# Shaping an antibody against a nucleotidyltransferase domain

The target is a polymerase beta nucleotidyltransferase domain-containing protein, possibly just one domain of it. The site is a mostly helical surface with a short stretch of adjoining loop.

Target sequence: MIEEKDLQAIRAIARKYQVSRVLLFGSSLSASCDSRDIDLAVEGLADADYFAFYGDLMRSLSKPVDVVDLSRASKFVEMIEREGIRLDA

Starting antibody Fv: VH: EVQLVQSGAEVKKPGSSVKVSCKASGYTFTDYFMHWVRQAPGQGLEWIGEIAPDTDVTKYNQKFKDRATLTVDKSTSTAYMELSSLRSEDTAVYYCAREANYRGSIPLDVWGQGTLVTVSS VL: DIQMTQSPSSVSASVGDRVTITCKASQSINNNLAWYQQKPGKSPKLLIYKVGNLESGVPSRFSDSGSGTDFTLTISSLQPEDFATYFCQQALILPLTFGGGTKVEIK

Here is the predicted structure of the unmutated complex.
């Protein structure tokens, strides 16, 4: 389960980089246990901004974070689109 | 107007602690990383650490990680830096500085006026 | 950690002179450099960030250039209010690190 202050930080950073969508996926969705990592998927992040975006998350979040780019086609991205929970707006 | 206003000068004995405050105004306090930087007399600038005000996540210069503590009070938009086990070489002006909200870079766009901490036997 | 080597440590100049200050990073920081001006008894003031981006209110006589590891700050025509100490900062990664400073003095 993800903490409210981490959610607010994710939203603020997503606004800074003007991403069009951010989703939470993976074990972070489990209500029954606390996840070790925060798994995020993003759309609308410029390739040049990826490491900066990731860096801001690492400096702000209470847990390690993984970031997946939704603009790339894969079966993994299709699963995230189906099962992820939208955090923006 | 964006401002960072720091607490006044302090004179401390070796082995004691100091806590410097930094009151922010004119912007949304929780949207910007806050940094602490010091400058010993006649010397350059040395980064102490940073805090994310909305999550309280801190990162420290390894040199200071065992003696420095950064905190915030979101209700008063105030950042604090505490340095323990003071030595004479800790005599410096201590600055709080806001990180500019520019992508991919960590410049410090607004600085407090500085707080002189003098450590003398 | 990324070390920043700044030169010269001081320069004596007259009003109207062109002043150039250099800064070298121990590894590439791309364009993630900041320049600061500090007058005696005052806090540093951000002049330029991310190579080429002048902070609001900074006169156009200030410019910088460089990429990777080698950077310069140029004051095209020195004014009386420009006598100060200048610092570079690598703005890429923590810990933030600064050059040793360049004091620009009246000749």
């Amino acid at each position: 389960m993800i903490e409210e202050k981490d959610l607010q930080a994710i939203r603020a950073i997503a606004r800074k980089y003007q991403v069009s969508r951010v989703l939470l996926f993976g074990s972070s969705l489990s209500a029954s246990c606390d996840s070790r990592d925060i798994d995020l998927a993003v759309e609308g992040l410029a390739d040049a901004d990826y490491f900066a975006f990731y860096g801001d998350l690492m400096r702000s979040l209470s847990k390690p974070v993984d970031v997946v780019d939704l603009s790339r086609a894969s079966k993994f991205v299709e699963m995230i689109e189906r099962e992820g929970i939208r955090l923006d707006a | 107007e964006v401002q960072l206003v720091q607490s006044g000068a302090e004179v401390k004995k070796p082995g004691s602690s100091v806590k410097v405050s930094c009151k922010a105004s004119g912007y949304t306090f929780t949207d910007y990383f806050m940094h602490w930087v010091r400058q010993a007399p006649g010397q350059g600038l040395e980064w102490i650490g940073e805090i994310a005000p909305d999550t309280d996540v801190t990162k420290y210069n390894q040199k200071f990680k065992d003696r420095a503590t950064l905190t915030v009070d979101k209700s008063t938009s105030t950042a604090y830096m505490e340095l323990s086990s003071l030595r004479s070489e800790d005599t410096a002006v201590y600055y709080c500085a806001r990180e500019a909200n520019y992508r991919g870079s960590i410049p410090l766009d607004v600085w407090g006026q500085g707080t002189l901490v003098t450590v003398s036997s | 950690d990324i070390q920043m080597t700044q030169s010269p440590s001081s320069v004596s100049a007259s009003v109207g002179d062109r002043v150039t200050i250099t800064c070298k990073a121990s590894q590439s920081i791309n364009n993630n450099l900041a320049w600061y001006q500090q007058k005696p008894g005052k806090s540093p003031k951000l002049l330029i960030y991310k190579v080429g981006n002048l902070e609001s209110g900074v006169p156009s006589r200030f410019s910088d250039s460089g990429s990777g590891t080698d950077f310069t700050l140029t004051i095209s025509s020195l004014q009386p209010e420009d006598f100060a100490t200048y610092f570079c900062q690598q703005a890429l990664i923590l810990p933030l690190t600064f050059g040793g400073g360049t004091k620009v003095e009246i000749k």

Antibody residues are marked VH or VL, and numbering runs sequentially along each chain. All structures and outcomes here are computed, so real binding may differ. Each round mutates the parent sequence, the best design up to that point.

## The CDR-H1 and CDR-H2 face and the CDR-H3 tip

What happens with aspartate in place of VH Phe33, in CDR-H1? The variant comes out far behind in the prediction. The phenylalanine ring rests against target Arg59 and Ser60, and with aspartate the antibody cannot be placed reliably. An acid might seem a natural partner for arginine, but the broad ring probably offers a surface that a short, charged side chain cannot replace.

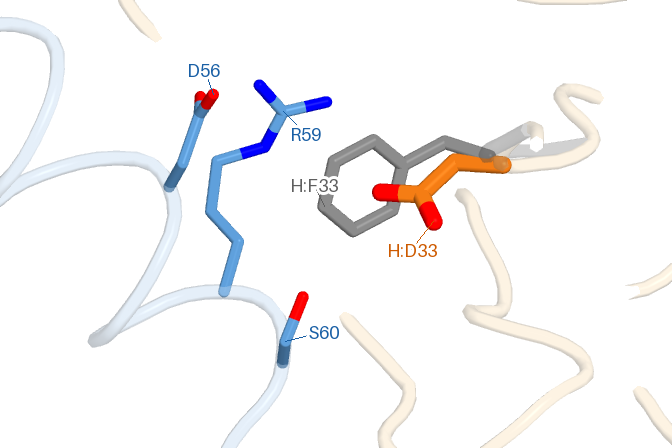
Aspartate (orange) in place of VH Phe33 (gray), overlaid on the parent's pose, with target Asp56, Arg59 and Ser60 in blue. Each close-up shows one of several predicted models, with close polar atoms joined by dashes; the text follows the consensus of the predictions, so the two can differ.

How does glutamate in place of VH Tyr102, in CDR-H3, fare? It comes out ahead in the prediction and joins the parent sequence. The tyrosine only grazes target Lys16, whereas the glutamate hydrogen-bonds to it through its own backbone. Neighbouring VH Arg103 stops leaning on target Gln18. Since the new bond comes from the main chain, the gain may reflect a better-seated loop.

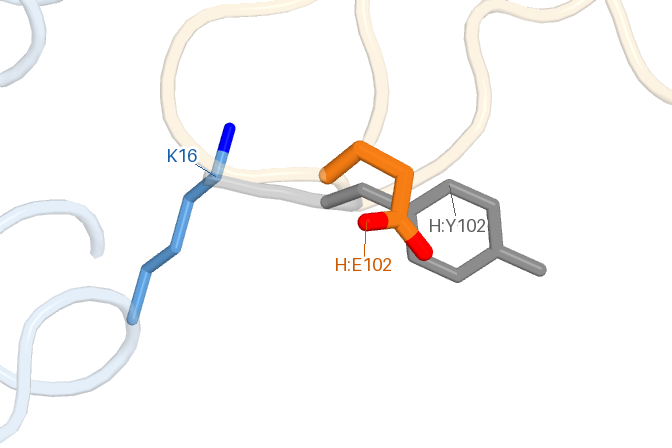
Glutamate in place of VH Tyr102, with target Lys16.

What does leucine in place of VH Lys59, in CDR-H2, do? The design falls far behind in the prediction. The lysine makes only glancing contact with target Met58 and Arg59, yet the variant has no dependable modelled position. Such light contacts do not explain so large a loss.

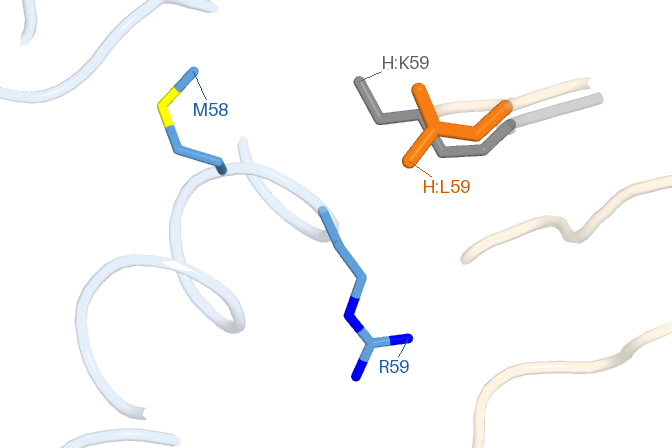
Leucine in place of VH Lys59, with target Met58 and Arg59.

## Along the CDR-H3 loop

What follows from proline in place of VH Gly104? The prediction puts it far behind. Glycine brushes target Tyr17 and Ala52, and with proline the arrangement of the complex becomes uncertain. Proline restricts the backbone and lacks an amide hydrogen, either of which could disturb this part of the loop.

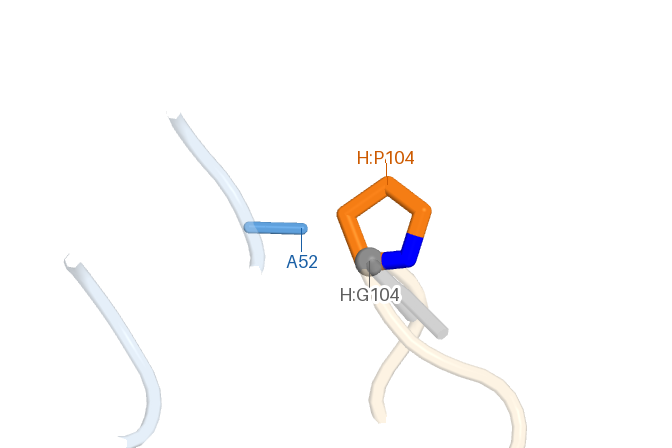
Proline in place of VH Gly104, overlaid on the parent's pose, with target Ala52.

And proline in place of VH Arg103? It comes out about level in the prediction, so the parent sequence stays. Arginine forms a salt bridge with target Asp49, hydrogen-bonds to target Gln18 and the Lys16 backbone, and lies against target Tyr17. Proline simply nestles against target Lys16 and Tyr17.

Elsewhere, the VH Glu102 backbone bond disappears, but VH Asp31 pairs with target Arg15, VH Glu99 pairs with target Lys16, and the VH Gly104 backbone bonds to target Tyr17. The gains and losses appear to cancel.

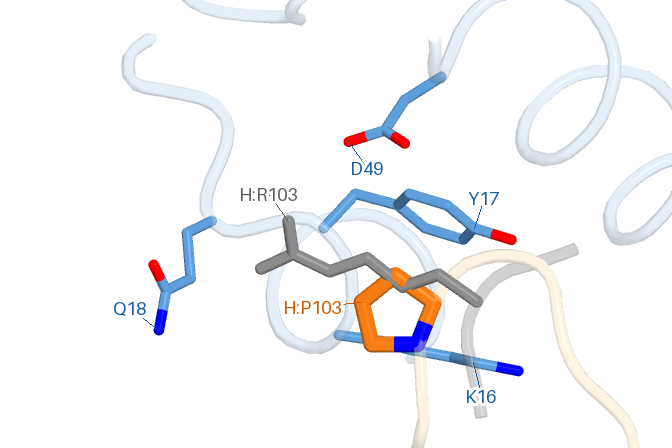
Proline in place of VH Arg103, with target Lys16, Tyr17, Gln18 and Asp49.

What if proline in place of VH Arg103 comes with leucine in place of VH Ile106? The pair comes out ahead in the prediction, and both mutations are carried forward. The previous round's exchange of contacts recurs, while leucine meets target Arg59 as isoleucine does. Because proline alone is neutral, leucine seems to make the difference, perhaps because branching farther from the backbone fits that arginine better.

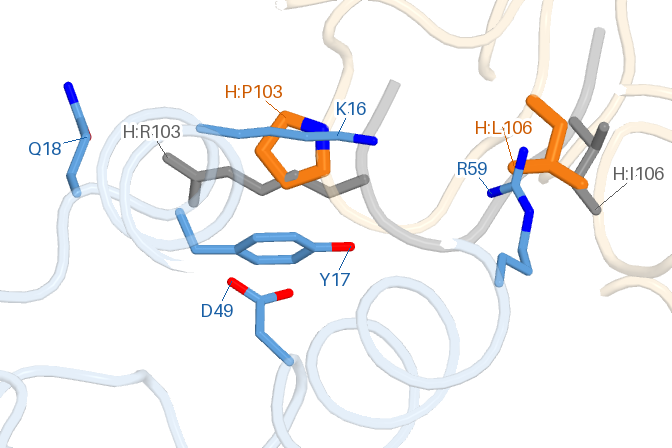
Proline in place of VH Arg103 and leucine in place of VH Ile106, with target Lys16, Tyr17, Gln18, Asp49 and Arg59.

## Around the target's N-terminal helix

How do leucine in place of VH His35 and glutamate in place of VH Asp54 fare together? They land far behind in the prediction. The CDR-H1 histidine skims target Arg59, and the CDR-H2 aspartate skims target Lys5, Gln8 and Ala9. The variant cannot be positioned with confidence, and neither mutation can be blamed individually.

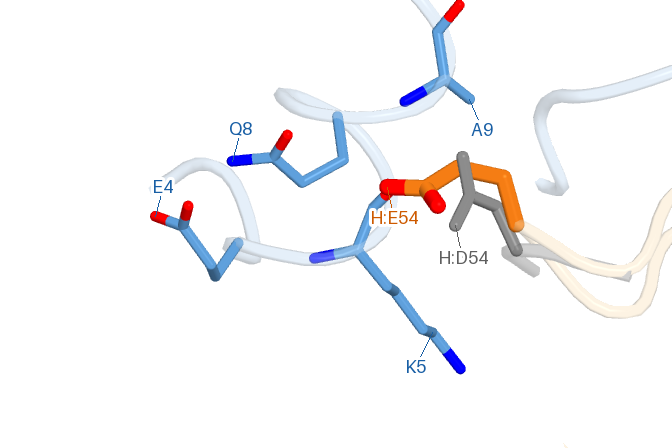
Glutamate in place of VH Asp54, overlaid on the parent's pose, with target Glu4, Lys5, Gln8 and Ala9.

What is the effect of threonine in place of VH Gly104? It comes out far behind in the prediction. The backbone hydrogen bond to target Tyr17 survives and the new side chain presses against target Ala52, but the antibody shifts on the target. A branched residue probably needs more room than this spot offers, so the added contact may amount to crowding.

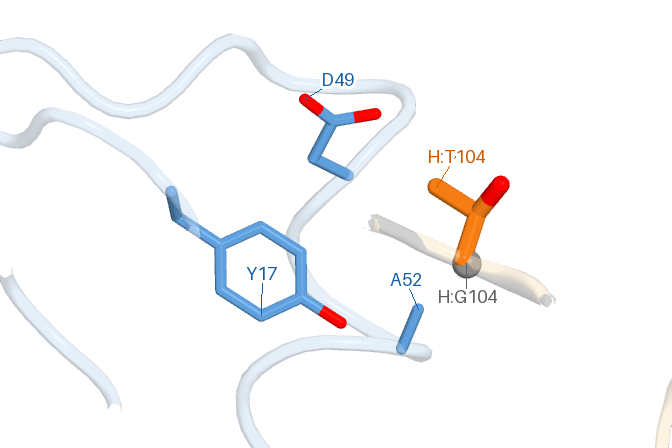
Threonine in place of VH Gly104, with target Tyr17, Asp49 and Ala52.

Where does glutamate in place of VH Asn101, in CDR-H3, leave the design? It ends up far behind in the prediction. Both side chains lie against target Lys16, and glutamate gains no salt bridge despite its complementary charge. The contacts leave the drop unexplained, although the longer side chain may fit poorly.

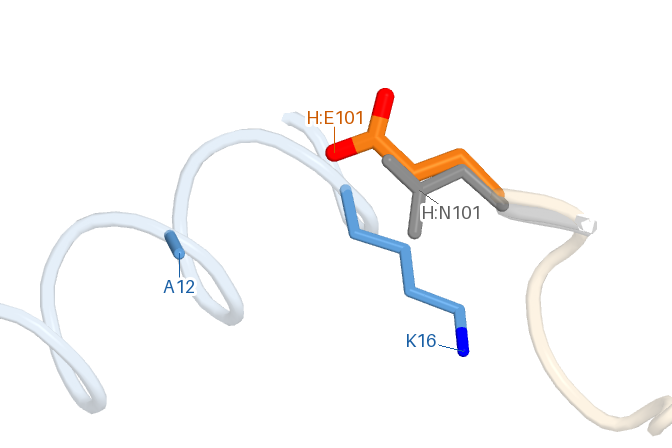
Glutamate in place of VH Asn101, with target Ala12 and Lys16.

What about valine in place of VH Asp54? This mutation moves ahead in the prediction and enters the parent sequence. Where aspartate hardly reaches target Lys5, Gln8 and Ala9, valine settles against the latter two. A compact nonpolar group plausibly suits the alanine methyl and the glutamine's carbon chain, and it costs less to remove from water than a charged one.

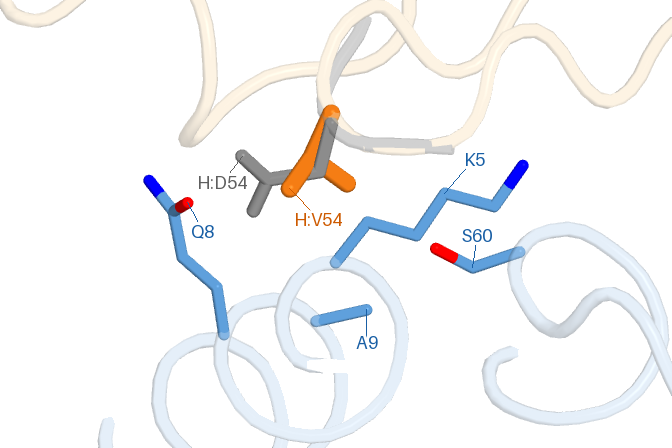
Valine in place of VH Asp54, with target Lys5, Gln8, Ala9 and Ser60.

## CDR-H3 beside target Tyr17 and Asp49

How does the design respond to glutamate in place of VH Pro103? It comes out behind in the prediction. Glutamate keeps proline's contact with target Tyr17, loses the one with target Lys16, and brings a negative charge close to target Asp49. VH Glu99 also loses its salt bridge to target Lys16, though it no longer sits close to target Asp56. The new repulsion and lost contacts probably outweigh that relief.

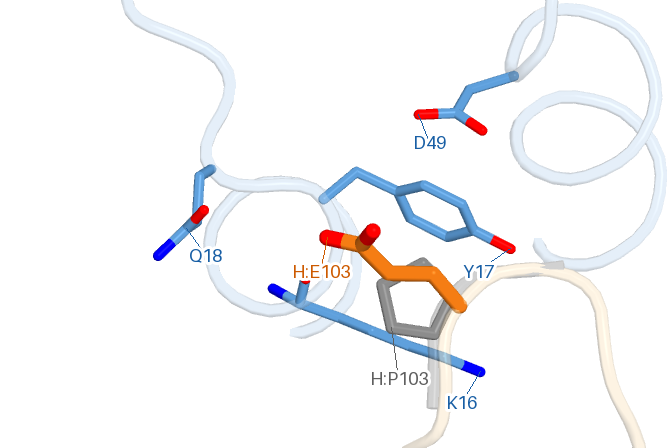
Glutamate in place of VH Pro103, with target Lys16, Tyr17, Gln18 and Asp49.

What happens on restoring arginine in place of VH Pro103? The prediction is roughly a tie, and proline stays. Arginine touches target Lys16 and Tyr17 as proline does, and recovers its bonds to target Asp49, Gln18 and the Lys16 backbone. Target Lys16 regains its bond to the VH Glu102 backbone but loses its salt bridge with VH Glu99. The tie supports crediting VH Leu106 for the earlier paired gain.

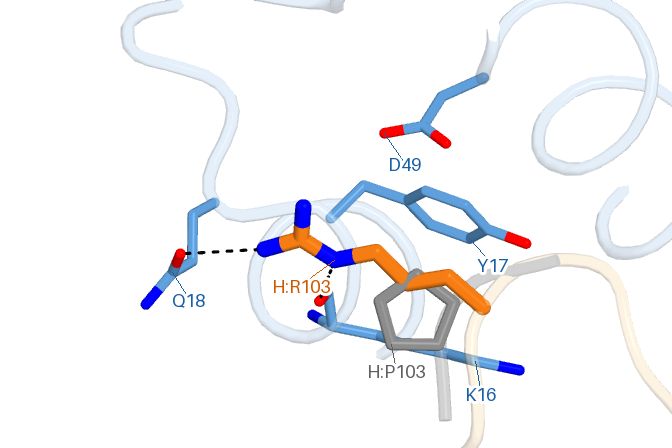
Arginine in place of VH Pro103, with target Lys16, Tyr17, Gln18 and Asp49.

## The target surface from Asp49 to Ser62

What comes of isoleucine in place of VH Val57, in CDR-H2? It finishes about even in the prediction and is not kept. Valine covers target Arg59, Ser60 and Leu61, and isoleucine extends that reach to target Ser62. VH Glu99 is also no longer close to target Asp56. Neither change brings a clear benefit, suggesting that valine already covers the useful surface.

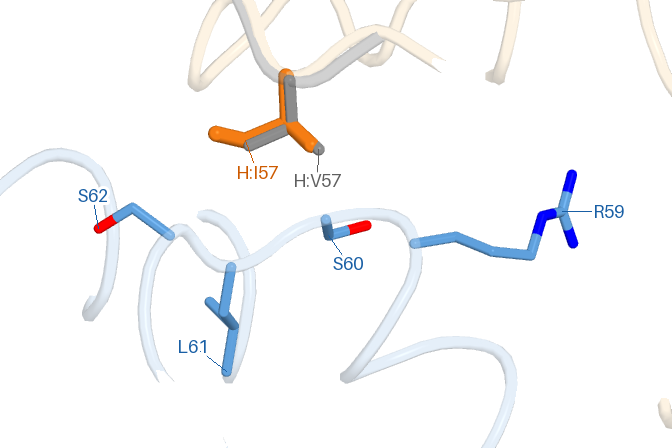
Isoleucine in place of VH Val57, with target Arg59, Ser60, Leu61 and Ser62.

How does isoleucine in place of VH Glu50, also in CDR-H2, compare? It drops behind in the prediction. Glutamate forms a salt bridge with target Arg59, whereas isoleucine merely rests against it. With several nonpolar antibody side chains already around it, that arginine probably benefits more from a countercharge than from another hydrocarbon neighbour.

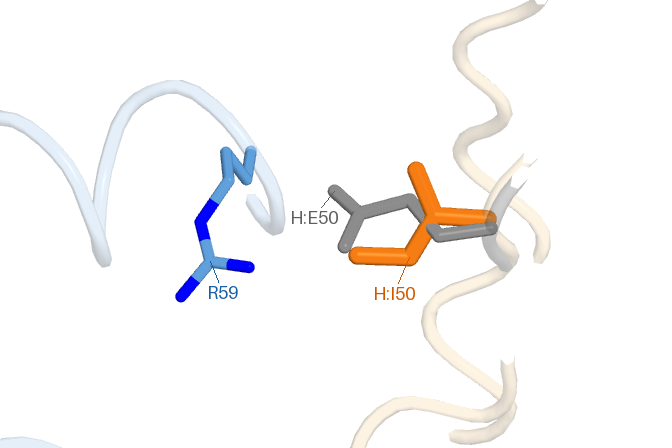
Isoleucine in place of VH Glu50, with target Arg59.

What does serine in place of VH Gly104 bring? It comes out about level in the prediction, and glycine remains. Serine preserves the backbone bond to target Tyr17 and adds a hydrogen bond to target Asp49. Meanwhile, VH Val54 reaches target Lys5 and VH Val57 loses touch with target Leu61. Set beside proline and threonine, this suggests that the position accepts a small, unbranched residue.

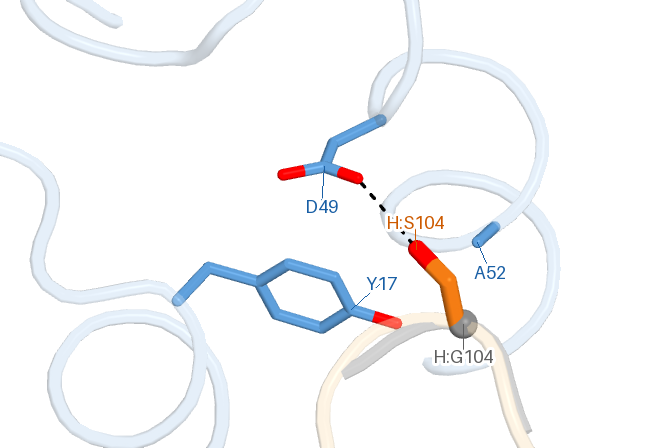
Serine in place of VH Gly104, with target Tyr17, Asp49 and Ala52.

What results from tryptophan in place of both VH Pro103 and VH Leu106? The variant trails far behind in the prediction. In the parent sequence, proline fits against target Lys16 and Tyr17, and leucine against target Arg59. With both tryptophans, no trustworthy arrangement emerges. Excess bulk is a likely cause, but this round cannot show which position is responsible.

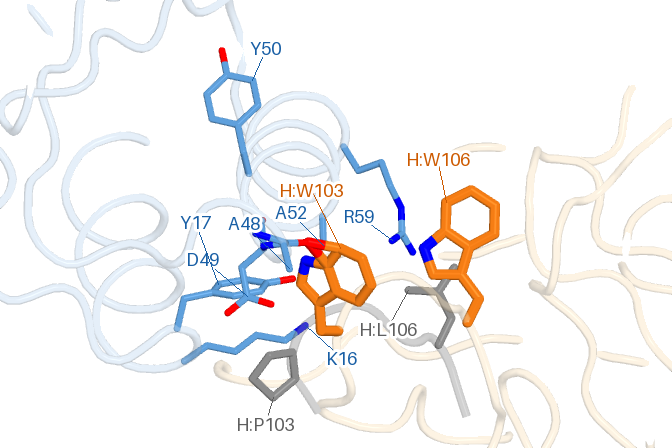
Tryptophan in place of VH Pro103 and VH Leu106, with target Lys16, Tyr17, Ala48, Asp49, Tyr50, Ala52 and Arg59.

What if isoleucine in place of VH Val57 accompanies aspartate in place of VH Asn101? The pair roughly matches the parent sequence in the prediction, and neither is adopted. Isoleucine again adds contact with target Ser62, and aspartate lies against target Lys16 as asparagine does. Since isoleucine alone is neutral, aspartate appears tolerated, which points to length more than charge as glutamate's problem at VH position 101.

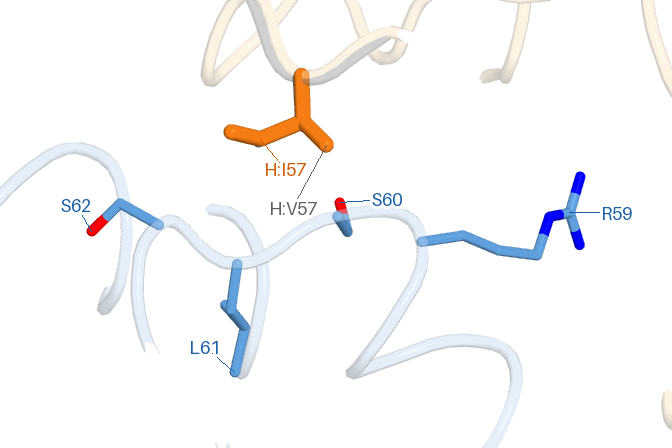
Isoleucine in place of VH Val57, with target Arg59, Ser60, Leu61 and Ser62.

How does valine in place of VH Thr55, in CDR-H2, turn out? It comes out far behind in the prediction. Threonine sits against target Lys5 and Ser60 and hydrogen-bonds to the serine's backbone, while the valine variant has no reliable placement. The two side chains are nearly the same shape, so the hydroxyl and its bond are probably what matter.

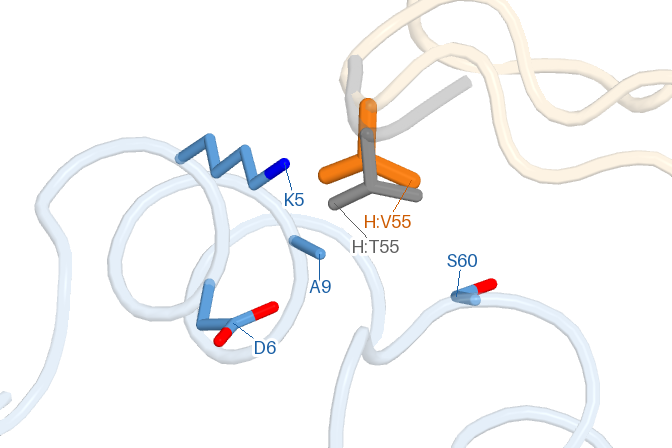
Valine in place of VH Thr55, with target Lys5, Asp6, Ala9 and Ser60.

## The whole interface

The best design comes out far ahead of the start in the prediction, with a confidently modelled interface. Its mutations are all in VH: valine in place of Asp54, glutamate in place of Tyr102, proline in place of Arg103 and leucine in place of Ile106.

Final sequence: VH: EVQLVQSGAEVKKPGSSVKVSCKASGYTFTDYFMHWVRQAPGQGLEWIGEIAPVTDVTKYNQKFKDRATLTVDKSTSTAYMELSSLRSEDTAVYYCAREANEPGSLPLDVWGQGTLVTVSS VL: DIQMTQSPSSVSASVGDRVTITCKASQSINNNLAWYQQKPGKSPKLLIYKVGNLESGVPSRFSDSGSGTDFTLTISSLQPEDFATYFCQQALILPLTFGGGTKVEIK

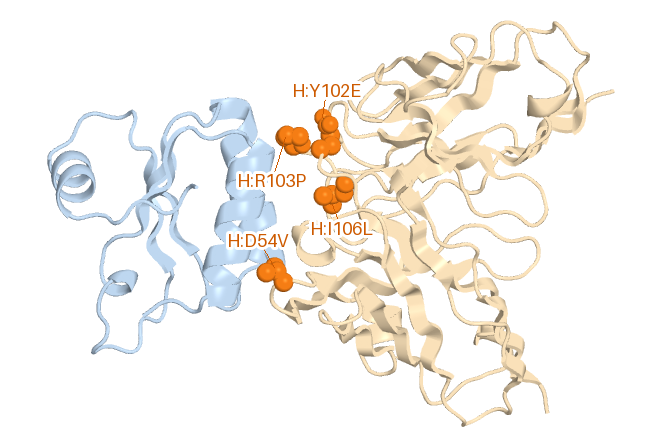
The final complex, with the target in pale blue, the antibody in pale orange and side chains that differ from the start as orange spheres.

The predictions favor a binder that surrounds target Arg59 with both nonpolar surface and negative charge. VH Phe33, VH Val57, VH Leu106 and VL Leu94 supply the surface, while VH Glu50 and VH Glu99 supply salt bridges. Nearby, they favor the hydroxyl of VH Thr55 at the target Ser60 backbone, and a compact hydrophobic residue, VH Val54, against target Gln8 and Ala9.

Around target Arg15, Lys16 and Tyr17, the favored design draws salt bridges from VH Asp31 and VH Glu99 and a hydrogen bond from the CDR-H3 backbone. In that VH loop, the predictions prefer asparagine or aspartate at 101, glutamate over tyrosine at 102, proline or arginine at 103, and glycine or serine at 104.

In VH, they disfavor aspartate at 33, isoleucine at 50, valine at 55, leucine at 59, glutamate at 101 or 103, and proline or threonine at 104. Tryptophans at 103 and 106, and leucine at 35 with glutamate at 54, are disfavored as pairs. Extra contacts alone do not ensure better predicted binding, and even a residue that scarcely meets the target can be costly to replace.